# Reshaping a nanobody against a Roseburia DUF3848 protein

The target was the DUF3848 domain-containing protein from Roseburia inulinivorans.

Target sequence: MVELYEKIKDCCELELTRRDHQLVKNVKQLIPDIMEFTNMILEPSNFDCDTDMYDTLKAHHMGIIQDLMDGMDNQDEVLVMDSLYGGLLEFISLFLEESE

Starting nanobody, numbered sequentially along the chain: QVQLQESGGGLVQAGGSLRLSCAASGGTFRFKLMGWFRQAPGKEREFVAASILGFDGTYYADSVRGRFTISRDNAKNTVYLEMNSLKPEDTAVYYCAAARRIYGPGLLPSGFDFWGQGTQVTVSS

Structure prediction before any mutation:
Amino acid sequence: MVELYEKIKDCCELELTRRDHQLVKNVKQLIPDIMEFTNMILEPSNFDCDTDMYDTLKAHHMGIIQDLMDGMDNQDEVLVMDSLYGGLLEFISLFLEESE
Amino acid sequence: QVQLQESGGGLVQAGGSLRLSCAASGGTFRFKLMGWFRQAPGKEREFVAASILGFDGTYYADSVRGRFTISRDNAKNTVYLEMNSLKPEDTAVYYCAAARRIYGPGLLPSGFDFWGQGTQVTVSS
């Protein structure tokens, strides 16, 4: 999970620095790891599924993934960047401890 | 070390209002989940409300939904519980709780890393 967070962050920061329009190509290489994380989130045995909290978390995650896939399909680099850098990174961070 | 300190408890008439505060100190990180539990004499500690960082996610026990409002001030690392239309059955010790990350137990007590000492709320008829 930390490794995925850093891969996404590095991918986004590379685009912000180079602006070479390779974002969609580079993100395609991350899709398998993003889907693995998504499958973990959707697996009921990983969470207490009796709470509205996990239903809300799943819905938020799927909204981020929908925006990401729409951005990828349309070659919309702004939507892809917003979905990853603003959306998915913040969502993954909910499951990571910050260092003290 | 992280410490949570509740304030704002007291004695209030039924139908009245109180605002609880919980300030976190002793750490430099943001909590991913902050919330409130309560325990009446002779009863189990029960969930009241919780807030998730960054998603405007707020969660309430059915017994308080519509009457209580949870909010956060992330700059102060503080969570609030605004309690309106108070009833005698709301009488309890209210505990602040916080989690460094989201855990599998979620909104159960085992889903929280840190606990305050509690503040008494007494609602008289």

The structures and binding effects described here all came from prediction, and none was measured.

## CDR3 and its neighboring loops

I'd call the first mutant, Y103W, a predicted loser for binding the target. In the nanobody's CDR3, Y103 had hydrogen-bonded to target E97 and, through its backbone, to target Y54. Tryptophan is bulkier and lacks the tyrosine hydroxyl, so it may have fitted this spot poorly, but the mutant could not be placed reliably enough to tell.

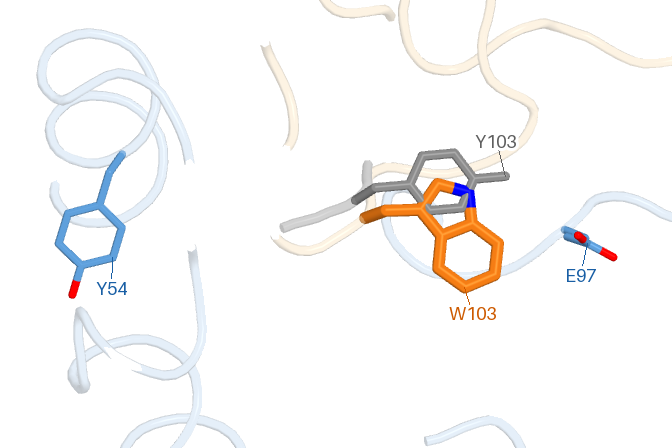
Y103W beside target Y54 and E97, with the old side chain in gray, the new one in orange and the target's residues in blue. The close-ups each come from a single predicted structure, whose polar contacts are dashed; the description keeps to bonds found in a majority of the models.

Think of L107N as a downgrade to predicted binding. This CDR3 leucine had rested against target M53, a natural pairing of greasy side chains. The mutant's position on the target was uncertain, though a polar amide would plausibly make a poorer partner for methionine.

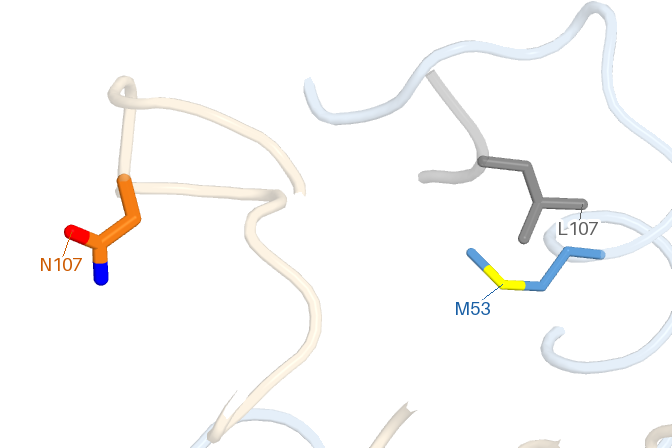
L107N near target M53, with the mutant overlaid on the earlier design's pose.

With the running best as the baseline, F29Y/L33N/G54I/Y103P sharply lowered predicted affinity. In CDR1, F29 had leaned on target E100 and L33 had grazed target M53, while G54 in CDR2 had brushed target E90. Proline at 103 removed the side chain that bonded to target E97 and constrained the backbone. No dependable complex emerged, and the blame could not be assigned to any one replacement.

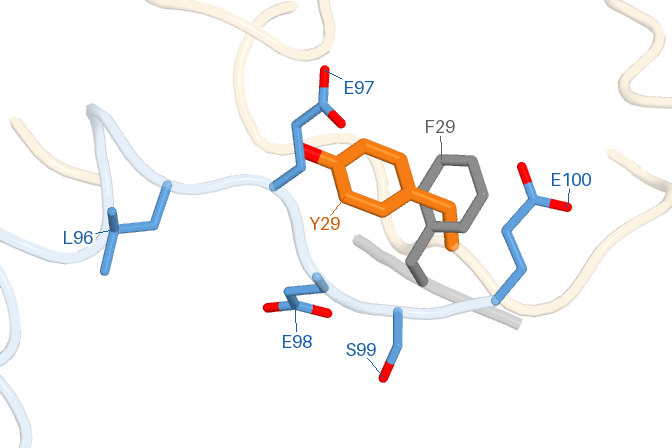
F29Y, overlaid on the earlier design's pose, beside target residues L96 through E100.

## The helical face around target D52 and M53

I'd call Y59R a loser for binding in the model. The CDR2 tyrosine had lain across target D52, M53 and T56. Arginine formed a salt bridge with D52 but let go of M53 and T56, while binder I102 picked up target L57. Broad coverage by a ring was apparently worth more here than a charge pair.

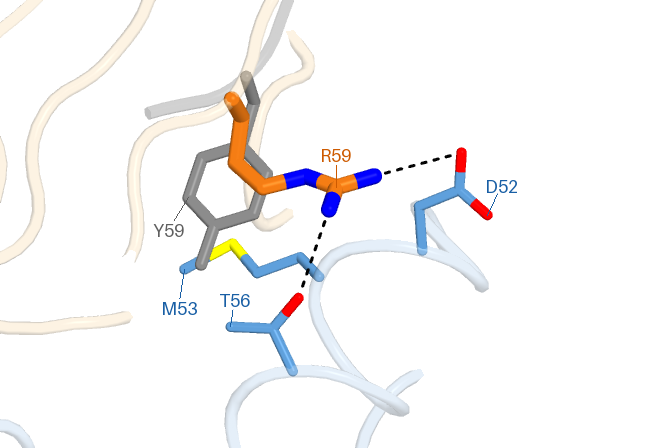
Y59R with target D52, M53 and T56.

Think of L107D as a predicted downgrade. Aspartate gave up the leucine's hold on target M53 and found no lasting partner. The interface also shifted: binder F47 and I102 reached target D50 and L57, but binder F29, I52 and Y59 lost target E100, M53 and T56, respectively. Binder D62 also came close to the like-charged target D52. Together with L107N, this suggested that position 107 needed a hydrophobic side chain.

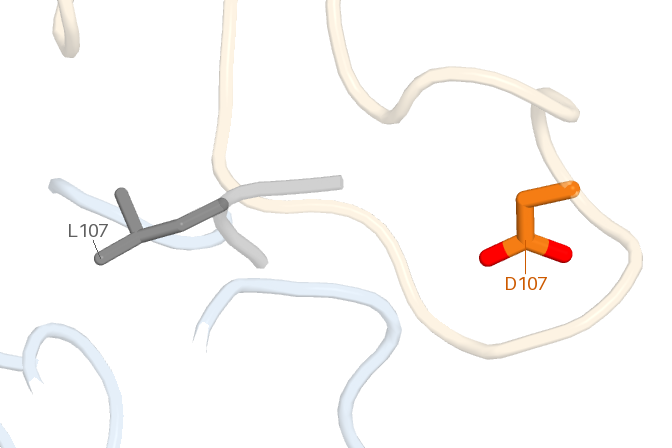
L107D, with the old binder overlaid on the new pose and no target residue near enough to draw.

## The hydrophobic patch around target L94 and F95

Against the running best, F55L/I102F/G106E/L108R greatly reduced predicted affinity. Binder F55 had covered target H60 and L94. Binder I102 had nestled against target Y54, L94 and F95, with a backbone hydrogen bond to L94. Further along CDR3, the backbone of G106 had bonded to target Y54, and L108 had skimmed target D48. The mutant had no trustworthy pose, so crowding at 102 and an added acid near an acidic surface remained only possible causes.

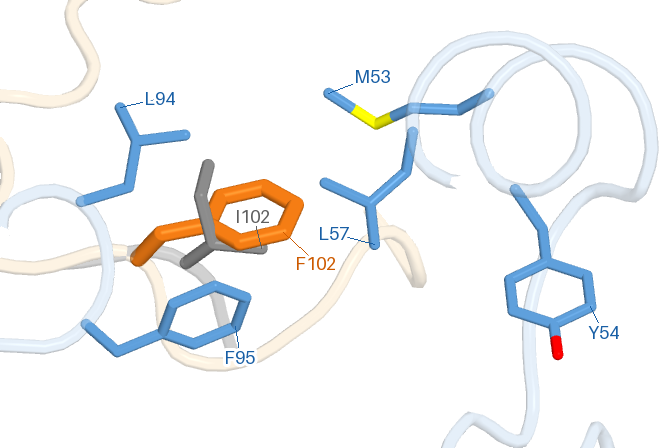
I102F among target M53, Y54, L57, L94 and F95.

I'd call I52M/F55V/R101Y/L108H a heavy loser for predicted binding. In CDR2, I52 had contacted target M53 and L94, and in CDR3, R101 had run along target F95, L96 and E97. Valine removed the ring at 55, and histidine replaced the lightly engaged L108. Disturbing both loops around the same patch may have been too much, but the modelled complex was too uncertain to show it.

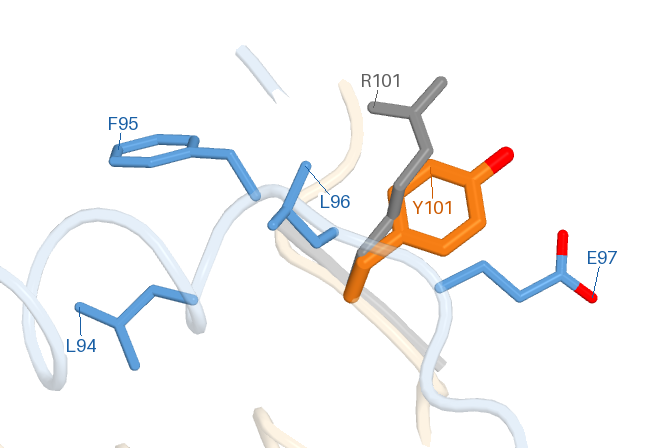
R101Y alongside target L94, F95, L96 and E97.

## CDR2 at target H60

Think of G57D as an upgrade to predicted binding. The CDR2 glycine had made no consistent contact. Aspartate reached target T56 and H60 and hydrogen-bonded to the histidine, while nearby binder F55 gained a contact with target E90. Although the target is acidic overall, a carboxylate probably suited this spot because histidine can donate a hydrogen bond to it. This mutant became the running best.

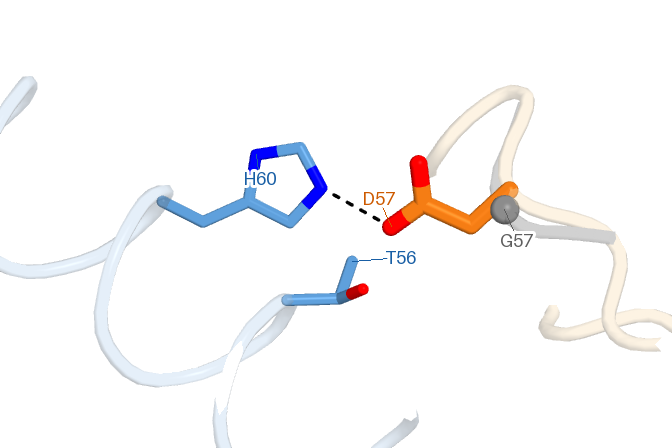
G57D with target T56 and H60.

## CDR3 between target D48 and E97

With the new running best as the baseline, G104P/P105S left predicted affinity about level. In that baseline, binder G104 only brushed target N46 through C49. Proline made a backbone hydrogen bond with target D48, and serine at 105 stayed as loosely engaged with target D48 and C49 as its predecessor. Binder F55 lost target E90, perhaps offsetting the new bond. The pair was not kept.

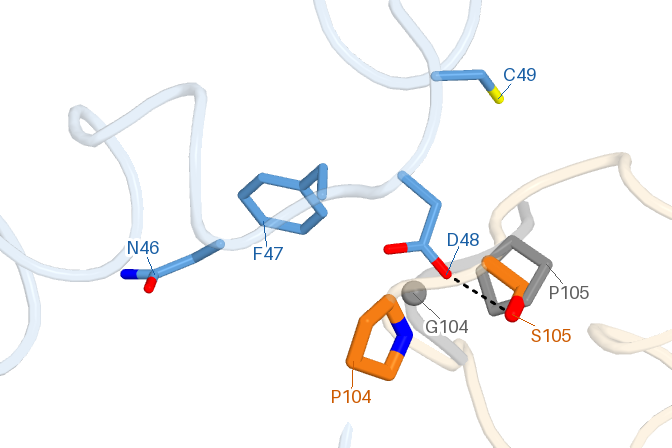
G104P/P105S next to target N46, F47, D48 and C49.

I'd call R30L/I102L/G106P/L108K a predicted loser. Leucine at 102 preserved the contacts with target M53, L94 and F95, and P106 settled against M53. Binder K108 traded a contact with target C49 for a salt bridge with target D48. In CDR1, however, leucine at 30 abandoned the arginine's salt bridge with target E98. That loss was a plausible cause, although it was not tested alone.

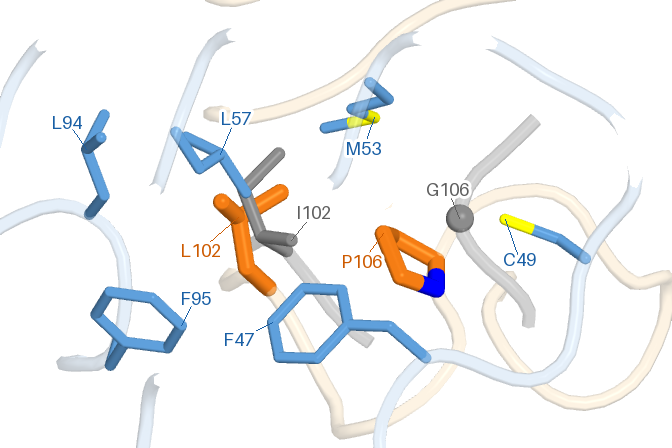
I102L and G106P with target F47, C49, M53, L57, L94 and F95.

Think of I102W as a major downgrade to modelled binding. Isoleucine had fitted among target M53, L94 and F95 while its backbone bonded to L94. With tryptophan, the nanobody had no convincing placement. The indole was probably too large for the site, a reading consistent with the earlier mutant containing I102F.

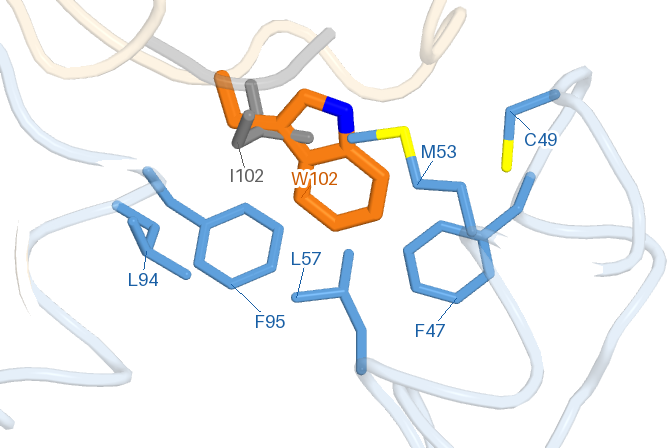
I102W amid target F47, C49, M53, L57, L94 and F95.

Relative to the running best, R100K/P105S raised predicted affinity. Lysine kept the arginine's packing and salt bridge with target E97, and S105 still only skimmed target D48 and C49. The contacts therefore did not explain the gain. P105S had also appeared in a neutral pair, but neither replacement was tried alone. Both were carried into the new running best.

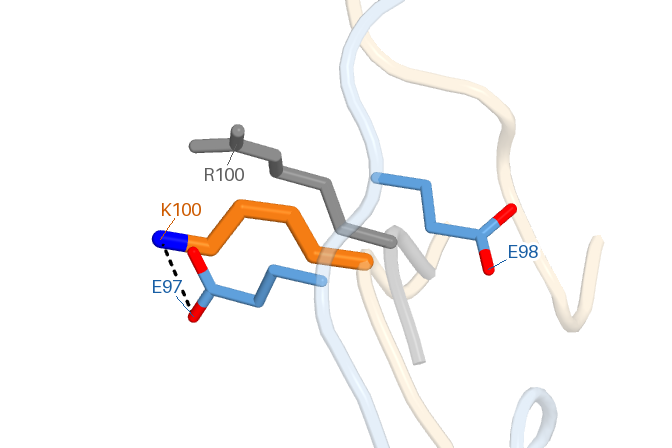
R100K facing target E97 and E98.

I'd call D57S/K100R/G104L/S105T a big loser for predicted binding. Serine at 57 lost the hydrogen bond to target H60 and only grazed target T56. Binder R100 kept its salt bridge with target E97 and bonded to the backbone of target E98. Binder L104 added packing with target F47 while retaining the backbone bond to target D48, and T105 changed little.

Elsewhere, binder F29 and R101 gained contacts with target E100 and F95, but binder I52 and L107 lost target L94 and D50. The additions evidently did not compensate. Losing the H60 bond was a reasonable suspect, given what G57D had done alone.

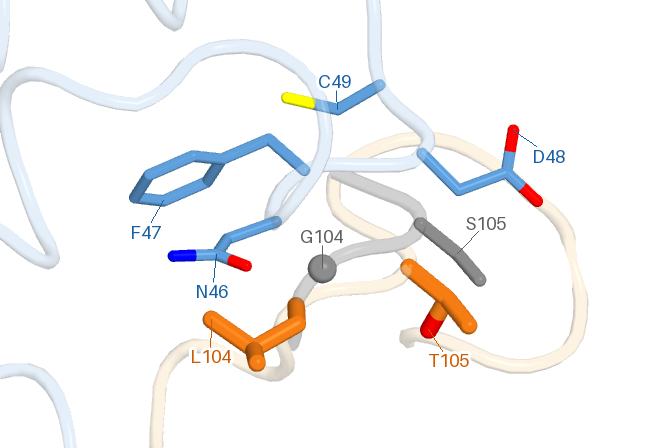
G104L and S105T beside target N46, F47, D48 and C49.

## CDR1 at the end of the target helix

Think of K32S as a steep downgrade to predicted binding. The lysine had hydrogen-bonded to the backbone of target S93 and L96, where a helix gives way to the tail. Serine still touched target L94 and bonded to its backbone, but reached neither former partner. Helix ends expose carbonyl oxygens that favor a positive group, so lysine's length and charge probably both mattered.

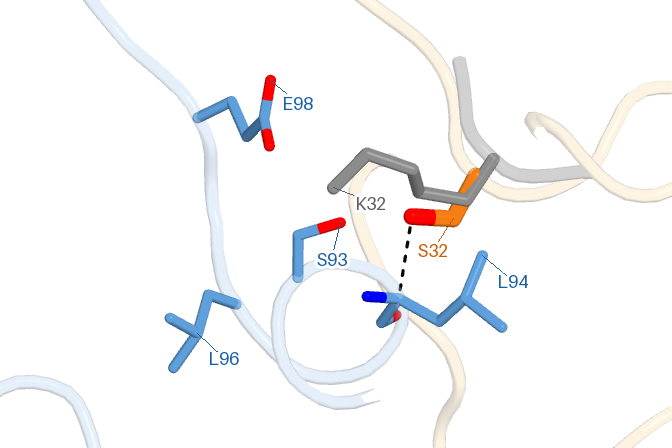
K32S with target S93, L94, L96 and E98.

## The CDR3 tip and the CDR2 contact surface

With the running best as the baseline, Y103R/G104P lowered predicted affinity. Binder Y103 by then only brushed target E97, and arginine found no stable partner despite its complementary charge. Proline at 104 kept the backbone bond to target D48. Binder I52 and I102 gained target M53 and L57, while binder L107 lost target D50. Since G104P had been tolerated in another pair, Y103R was the likelier cause, perhaps through an effect on loop shape.

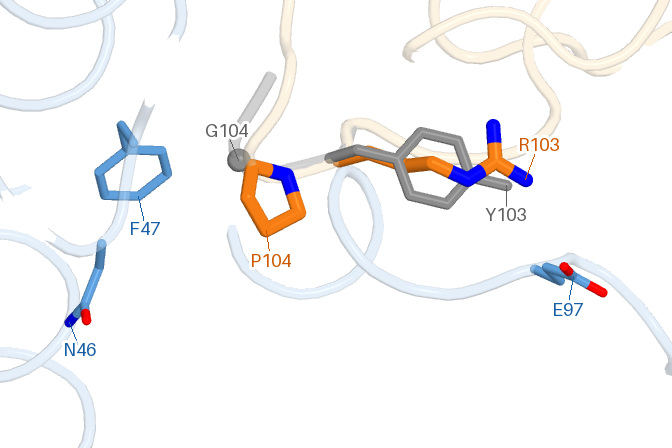
Y103R/G104P with target N46, F47 and E97.

I'd call F31L/G54L/F55Y/G104P a predicted winner for binding the target. Where binder G54 had hardly reached target E90, leucine lay against both E90 and L94. Tyrosine at 55 gave up E90 but kept target H60, F91 and L94. Position 31 stayed out of steady contact, and P104 preserved the bond to target D48. Binder R30 and I52 also gained packing with target E98 and L57.

Fuller coverage of L94 was an appealing explanation, though no replacement could be credited alone. All four entered the running best.

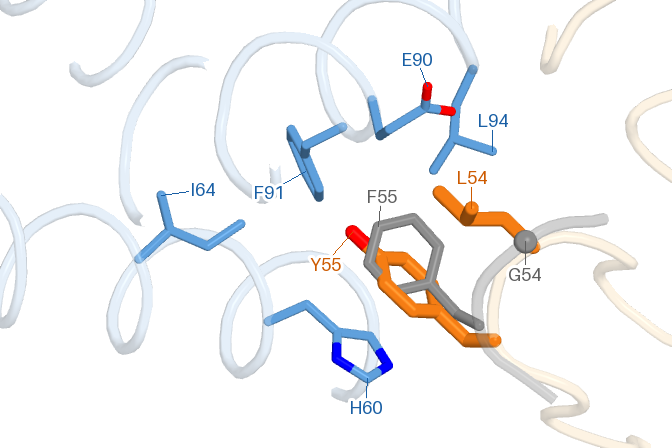
G54L and F55Y against target H60, I64, E90, F91 and L94.

## CDR3 against target F95

Think of I102N as a severe downgrade to computed binding. Isoleucine had still been pressed against target L94 and F95, whereas the asparagine mutant could not be positioned with confidence. Asparagine is roughly similar in size but polar, and burying its amide there would likely be costly. Alongside I102W, this implied that the site selected for both size and hydrophobicity.

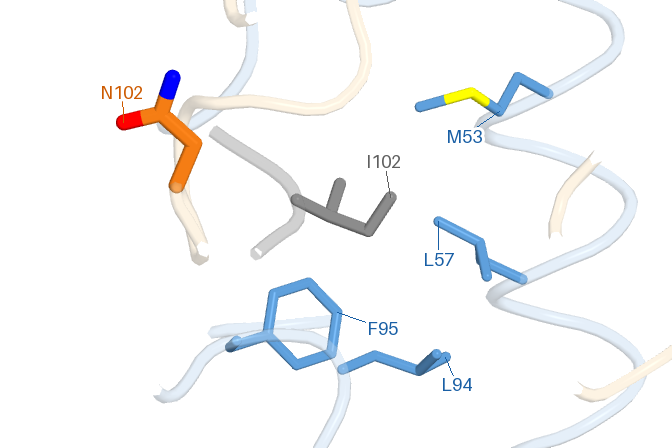
I102N, overlaid on the earlier design's pose, near target M53, L57, L94 and F95.

Compared with the running best, R101A kept predicted affinity near baseline. Alanine maintained the contacts with target F95 and L96, suggesting that they depended little on arginine's long, charged end. Binder R65 gained a salt bridge with target D52, and binder Y103 a hydrogen bond to target E97, without a net benefit. The replacement was not kept.

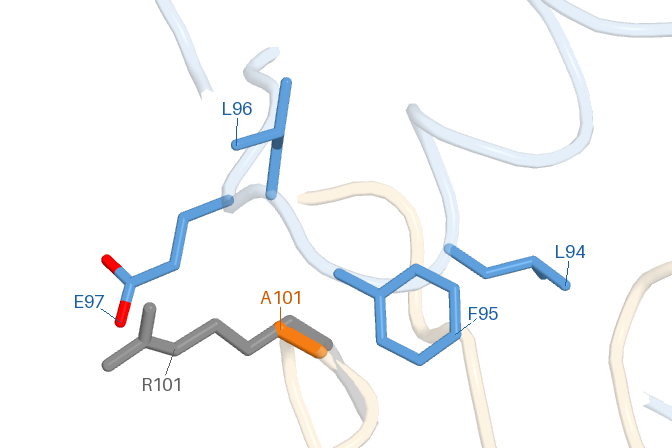
R101A beside target L94, F95, L96 and E97.

## The whole interface

The best design overall carried F31L/G54L/F55Y/G57D/R100K/G104P/P105S. It was predicted to bind far better than the starting nanobody, although confidence in its modelled interface was only moderate.

Final sequence: QVQLQESGGGLVQAGGSLRLSCAASGGTFRLKLMGWFRQAPGKEREFVAASILLYDDTYYADSVRGRFTISRDNAKNTVYLEMNSLKPEDTAVYYCAAAKRIYPSGLLPSGFDFWGQGTQVTVSS

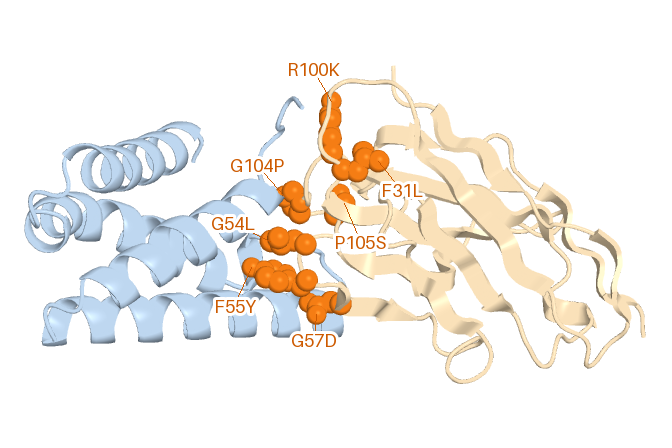
The final complex, with the target in pale blue, the binder in pale orange and the side chains that differ from the start as orange spheres.

The predictions favored a hydrophobic center built around target L94 and F95. Binder position 102 suited a medium-sized aliphatic side chain, with isoleucine the best supported. In CDR2, L54 and an aromatic residue at 55 covered target L94 from another side. Binder I52, Y59 and a hydrophobic residue at 107 covered target M53.

Around that center, the models favored well-placed polar groups: binder K32 at the backbone of target S93 and L96, D57 at target H60, R30 at target E90 and E98, and K100 at target E97. Binder position 104 held target D48 through its backbone and accepted proline, while 101 tolerated alanine.

The predictions argued against bulky or polar residues at 102, polar residues at 107, shortening K32 and replacing Y103. They also argued against giving up packing for charge, since even on this acidic target a new salt bridge did not guarantee better predicted binding.